Engineer: The target is a polymerase nucleotidyl transferase domain-containing protein from Sulfolobaceae, possibly a single domain of it.

Target sequence: MSEILEICKKVKLLAYFGSYTRQEDFVEGISDINVFLISEDKYLILELASLGYSPIELSEKSFIDLCEKGDPICYYLLYDSNVVCGQFPKSVKFNLNDFTCERIRRSIFPLLSLSVSSFLRQDEISAVSNSFRALRSIIQWRSCTDLKTIPLRNDDLRDRCRELNLSICNEFSDIVLIRRRKAPLSLWSLDKIVEAICSELKISCTKPSKILQVVKNPIQVTYKEDGRVTVKDSLNRETKIA

Starting 71-residue minibinder: MTLKERIEEILKEAPGFSEEEVEVFFDWFKKSGFDEKALKILDEDEDDPKLIKKIIKALANQFEIFEDLNN

This is the structural model for those sequences.
Amino acid sequence: MSEILEICKKVKLLAYFGSYTRQEDFVEGISDINVFLISEDKYLILELASLGYSPIELSEKSFIDLCEKGDPICYYLLYDSNVVCGQFPKSVKFNLNDFTCERIRRSIFPLLSLSVSSFLRQDEISAVSNSFRALRSIIQWRSCTDLKTIPLRNDDLRDRCRELNLSICNEFSDIVLIRRRKAPLSLWSLDKIVEAICSELKISCTKPSKILQVVKNPIQVTYKEDGRVTVKDSLNRETKIA
Amino acid sequence: MTLKERIEEILKEAPGFSEEEVEVFFDWFKKSGFDEKALKILDEDEDDPKLIKKIIKALANQFEIFEDLNN
């Protein structure tokens, strides 16, 4: 707390953002505490990360440019934040555009790949959290393209998922509960999540249980949008599964 | 193992950077104005692997935003 107030003296803006500002969605010990800074001092990122925060720092110009591009991060910073000190530039506006929706879509397979890879490395917190993020990204992407909105709260995400009649709504509800209860993610649940996500994207994906059958000691999986799947084992050998 | 090699391993595991992305990351890292002091902070935190991972994740986030702005 006092460290944040000392950093406030050095920046044009400091704000919390994400689920830390939405206590009904925040999971202590699991959820990141995201902090946004408008500053030129690159060391503040290292200082905040060293204190356990998840920082993002932009110069005022870079923040304005990010928002003009329609990057979804601008939306989160403007509309899912609580300012601690300073103020946002008064002329900044976010306009949702095709880049916004496409940028959200581009994150889905990387997040799914991180979830499966984390599971294979026995990093349960990361496996659950990245599955949650991948499922959220699908709902946000489809809400962006079809409804011209980006839902932020878990309840809103659930409502938009049902409104859009997406195939992943049960998996989203399940992962929210698994994450909140700090429960383990089973291989069964992960298989279902992979199948649901890939079905929504109309791509066939090799599920984790099959990967474990055909690759000895897998530690990293990469899912590609064209259906390719590559797996790295504990000896750093890569295998193309599909 | 050098600090650079340790950072490379973390980047490949989370956020899952390819070898090429790791090289572009380090070019960005150098051009962004980080100095030897930043690298010393990372080296001095080696006894807390969760903390080092959090620092590298924060840097990877900055790199991805930079990529969004320039591509």

How does the binder sit?

Analyst: Mostly on its fourth helix. There Ile55, Ala58, Leu59 and Ile65 cover a hydrophobic target patch of Ala49, Pro55, Leu46 and Ile56, while Lys54 and Asp68 form salt bridges with target Asp32 and Arg103. Phe34, in the binder's third helix, rests against target Lys42 and Leu46. All structures and outcomes here are computed predictions, plausible but not verified by measurement.

Engineer: What comes of leucine 69 to phenylalanine with asparagine 71 to histidine?

Analyst: The pair is expected to reduce affinity. Leu69, late in the fourth helix, nestles against target Ser62, Asp65 and Leu66, whereas neither new residue keeps a stable contact. The ring may fit poorly there.

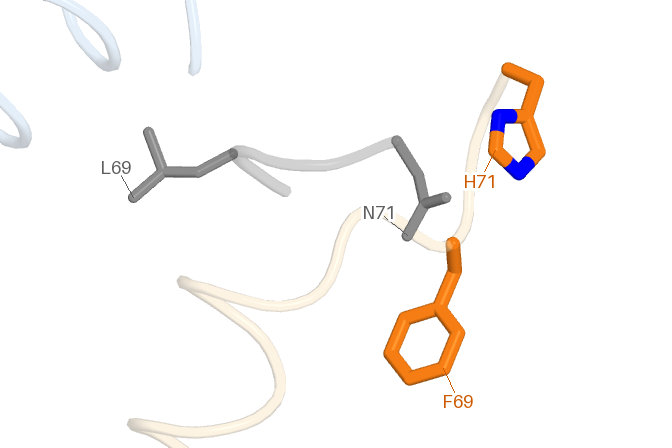
Leucine 69 to phenylalanine and asparagine 71 to histidine, with old side chains gray and new ones orange; target residues, blue elsewhere, are too distant to draw. These views use one predicted model apiece and draw its polar contacts as dashes; some don't hold up in repeat predictions, and the text doesn't count them.

Engineer: And phenylalanine 34 to tyrosine with alanine 38 to glycine, in the third helix?

Analyst: This design is predicted to bind more tightly and becomes the incumbent, the base for subsequent replacements. Tyr34 keeps target Lys42 and Leu46 and adds Ile45, while Gly38 only grazes the surface. Broader aromatic packing may help, though the replacements are not separated.

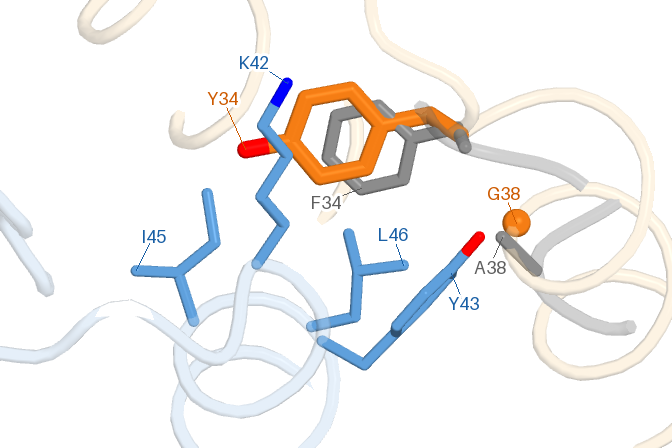
Phenylalanine 34 to tyrosine and alanine 38 to glycine, beside target Lys42, Tyr43, Ile45 and Leu46.

Engineer: Glutamate 13 to valine and aspartate 68 to glutamine?

Analyst: The result is inferior by the score. Both salt bridges vanish, from first-helix Glu13 to target Arg121 and from Asp68 to target Arg103. The neutral side chains still touch those arginines, so lost charge pairing is a plausible cause.

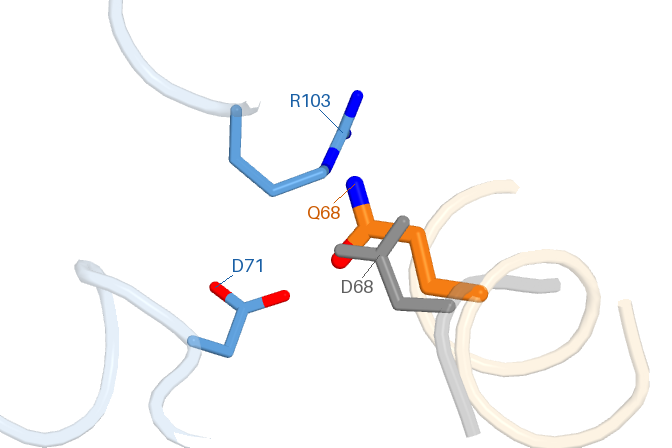
Aspartate 68 to glutamine, with target Asp71 and Arg103.

Engineer: What about proline 15 to alanine, lysine 37 to arginine, leucine 51 to threonine and asparagine 71 to serine?

Analyst: Together they are expected to enhance affinity, and all enter the incumbent. Terminal Ser71 hydrogen-bonds to target Lys69, which the asparagine only brushed. The other positions keep their partners, so serine offers the most visible explanation, without proof.

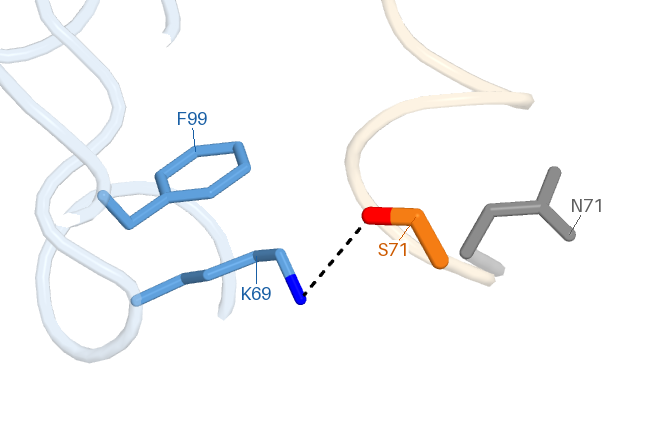
Asparagine 71 to serine, near target Lys69 and Phe99.

Engineer: Lysine 12 to valine, lysine 31 to glutamate, serine 32 to alanine and aspartate 68 to valine?

Analyst: Predicted affinity is about the same, so the incumbent stays. Val68 trades the bridge to target Arg103 for packing on Leu66, and Val12 removes a positive charge near target Lys232. Gains and losses may cancel. Contacts at second-helix positions 31 and 32 are unchanged.

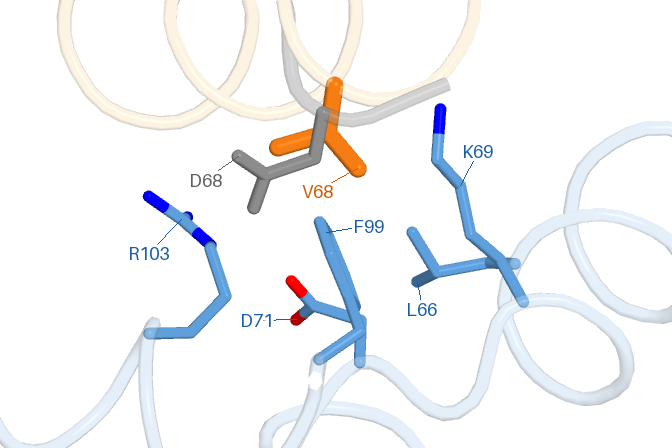
Aspartate 68 to valine, among target Leu66, Phe99 and Arg103.

Engineer: Arginine 37 to lysine, glutamine 62 to phenylalanine, isoleucine 65 to leucine and aspartate 68 to valine?

Analyst: That design is predicted to bind far more weakly. Gln62, in the fourth helix, lies against target Ile45 and hydrogen-bonds to the backbone of Glu57, a bond the phenylalanine side chain cannot make. Leu65 also shifts from target Ile56 to Leu66. The missing bond is a reasonable suspect.

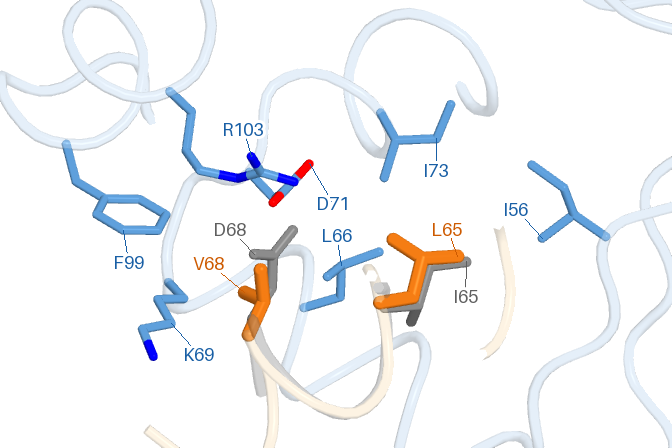
Aspartate 68 to valine and isoleucine 65 to leucine, with target Ile56, Leu66 and Arg103.

Engineer: How about alanine 15 to isoleucine, arginine 37 to isoleucine, isoleucine 55 to tryptophan and aspartate 68 to tyrosine?

Analyst: They are expected to reduce affinity sharply. Trp55 leaves target Ala49 for Leu46 and Ser50, and Tyr68 loses the salt bridge. Binder Lys54 also loses its bridge, and Gly33 and Tyr34 their hydrogen bonds. Despite new contacts, the large rings may unseat the binder.

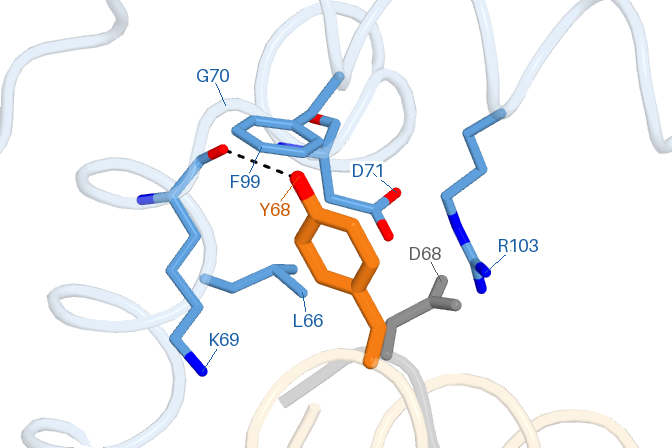
Aspartate 68 to tyrosine, beside target Leu66, Lys69, Asp71 and Arg103.

Engineer: Lysine 50 to phenylalanine with aspartate 68 to valine?

Analyst: This trial is level with the incumbent by the score. Phe50, in the fourth helix, merely skims target Gly52. Val68 again meets target Leu66 and Phe99, whose nonpolar surfaces may compensate for the lost bridge.

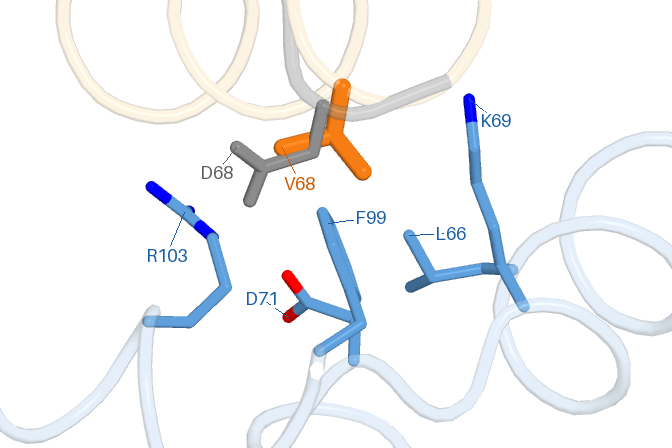
Aspartate 68 to valine, with target Leu66, Asp71 and Phe99.

Engineer: Lysine 12 to histidine, glutamate 13 to arginine, tyrosine 34 to alanine and isoleucine 65 to methionine?

Analyst: The combination is far inferior by the score. Ala34 gives up the ring's contacts with target Lys42, Tyr43, Ile45 and Leu46, and Arg13 brings positive charge beside target Arg121. Either could outweigh Met65's added reach to target Leu58.

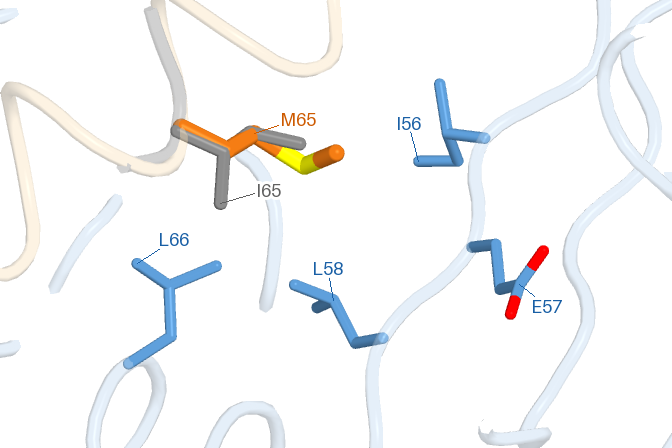
Isoleucine 65 to methionine, near target Ile56 and Leu58.

Engineer: Serine 18 to aspartate, again with aspartate 68 to valine?

Analyst: Expected affinity hardly moves. Asp18, in a loop, gains a salt bridge to target Lys224, while Val68 again swaps its bridge for packing. Neither is carried forward.

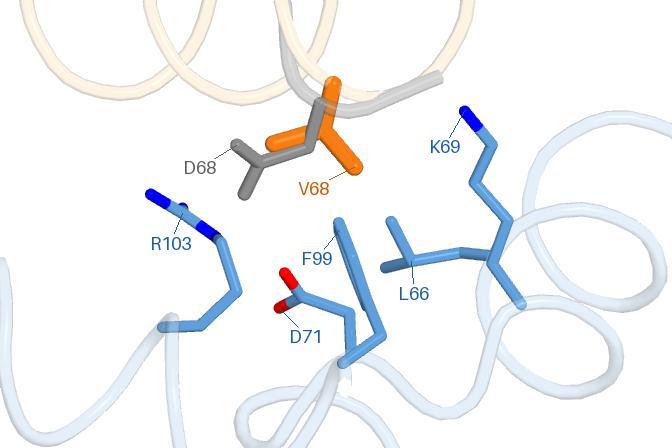
Aspartate 68 to valine, beside target Leu66, Lys69 and Phe99.

Engineer: What of alanine 15 to tyrosine and serine 71 to aspartate?

Analyst: The design is predicted to bind more weakly. First-helix Tyr15, like alanine, scarcely reaches target Leu114. Asp71 bridges to target Arg106 but drops a hydrogen bond to Lys69, possibly a poor exchange.

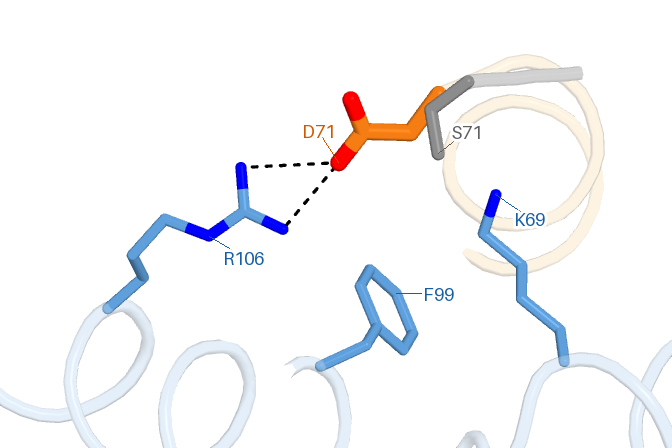
Serine 71 to aspartate, with target Lys69, Phe99 and Arg106.

Engineer: Lysine 12 to isoleucine, glutamate 13 to methionine, alanine 15 to arginine and glutamate 64 to asparagine?

Analyst: They leave predicted affinity essentially unchanged, and the incumbent stands. Met13 preserves the packing and backbone hydrogen bond with target Arg121. The other positions make little direct contact, which may explain their tolerance.

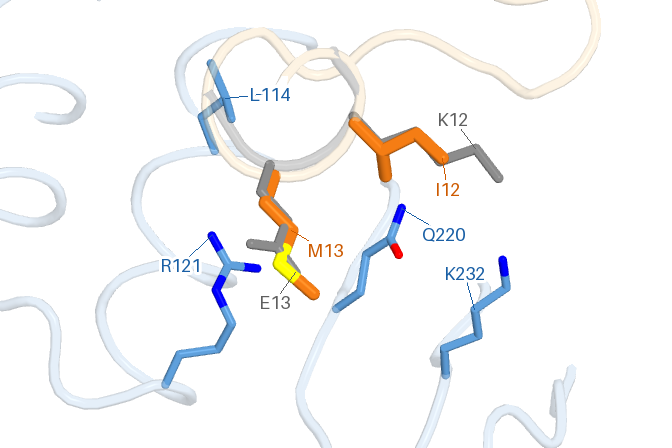
Glutamate 13 to methionine and lysine 12 to isoleucine, near target Leu114, Arg121, Gln220 and Lys232.

Engineer: Lysine 12 to valine with glutamine 62 to tyrosine?

Analyst: These are expected to reduce affinity greatly. No reliable placement emerges, so contacts cannot explain it. Val12 appeared earlier in a neutral trial, which casts suspicion on another aromatic ring at position 62.

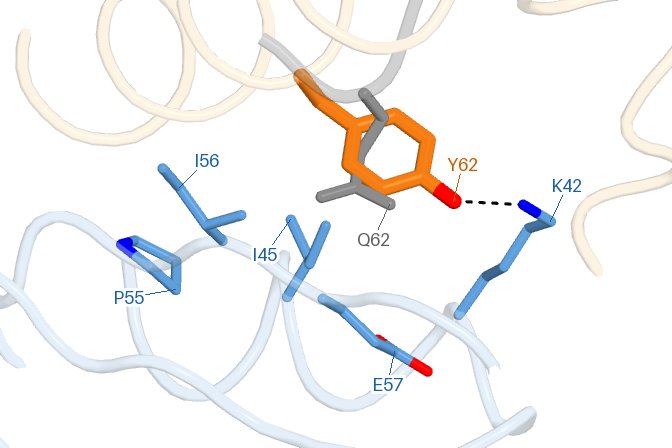
Glutamine 62 to tyrosine, with target Ile45, Pro55 and Glu57.

Engineer: Serine 18 to aspartate with isoleucine 65 to leucine?

Analyst: The design roughly ties by the score and is not adopted. Asp18 again pairs with target Lys224, and Leu65 keeps target Ile56 while adding Leu58. Leucine seems acceptable here, further implicating Phe62 in the earlier trial containing both.

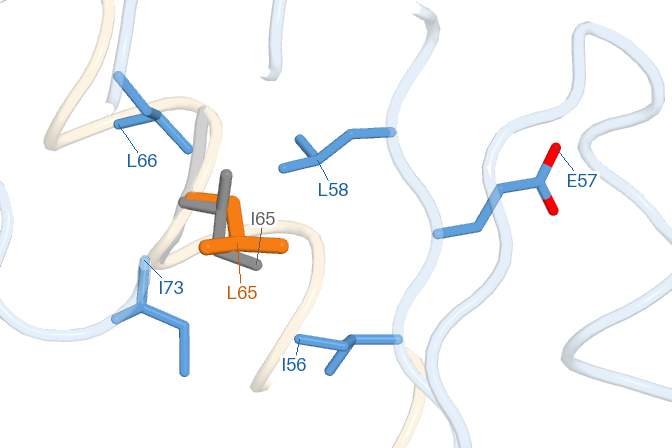
Isoleucine 65 to leucine, among target Ile56, Leu58 and Leu66.

Engineer: Alanine 14 to glycine, isoleucine 41 to phenylalanine, isoleucine 55 to phenylalanine and aspartate 68 to glutamate?

Analyst: This one is predicted to bind much more weakly. The contacts do not readily explain it: both rings broaden their packing around target Leu46, and Glu68 bridges to target Lys69 and Arg103, although binder Ser71 loses a backbone bond. Crowding, or glycine destabilizing the first helix, might contribute.

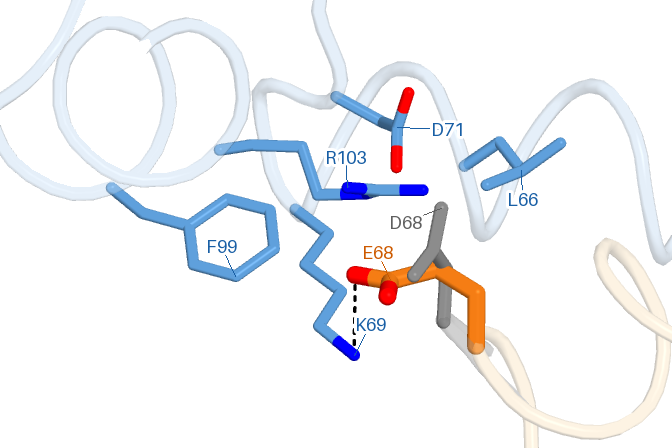
Aspartate 68 to glutamate, beside target Lys69, Asp71 and Arg103.

Engineer: Glycine 16 to aspartate and alanine 58 to isoleucine?

Analyst: The pair is inferior by the score. Loop residue Asp16 settles against target Pro110 and Leu114, and Ile58 spreads beyond target Pro55 to Ile45, Ala49 and Ser54. Yet binder Tyr34 loses its hydrogen bond and Thr51 its packing, suggesting that added bulk displaces other contacts.

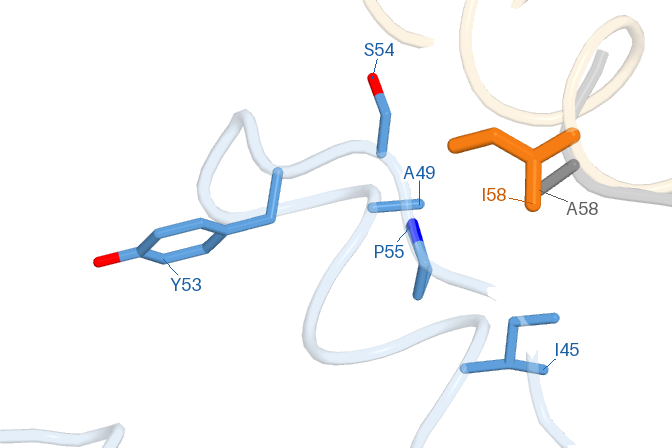
Alanine 58 to isoleucine, among target Ile45, Ala49, Ser54 and Pro55.

Engineer: Which design is best overall?

Analyst: The incumbent from the fourth trial, carrying Ala15, Tyr34, Arg37, Gly38, Thr51 and Ser71. It is predicted to bind more tightly than the start, with a confidently modelled interface.

Its sequence: MTLKERIEEILKEAAGFSEEEVEVFFDWFKKSGYDERGLKILDEDEDDPKTIKKIIKALANQFEIFEDLNS

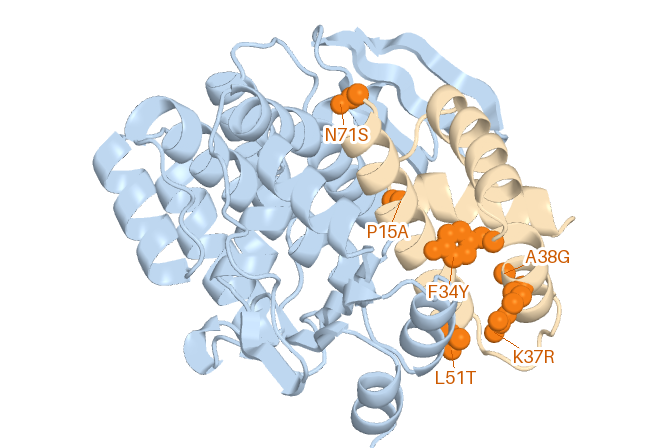
The final complex, with the target pale blue, the binder pale orange and side chains that differ from the start as orange spheres.

Engineer: So what does this target want from a binder?

Analyst: The predictions favor an aromatic ring at binder position 34, tyrosine in the best design, over target Lys42 through Leu46. Along the fourth helix they favor aliphatic side chains at 55, 59 and 65, and a small one at 58. Polar anchors complete the interface: Lys54 to target Asp32, Gln62 to the backbone of target Glu57, and Ser71 to target Lys69. Position 68 appears to accept either aspartate's charge pairing or valine's packing.

They disfavor aromatics at 55, 62 and 69, extra bulk at 58, removing the ring at 34, and positive charge facing target Arg121. Each of those came with other replacements, so the individual lessons remain inferences.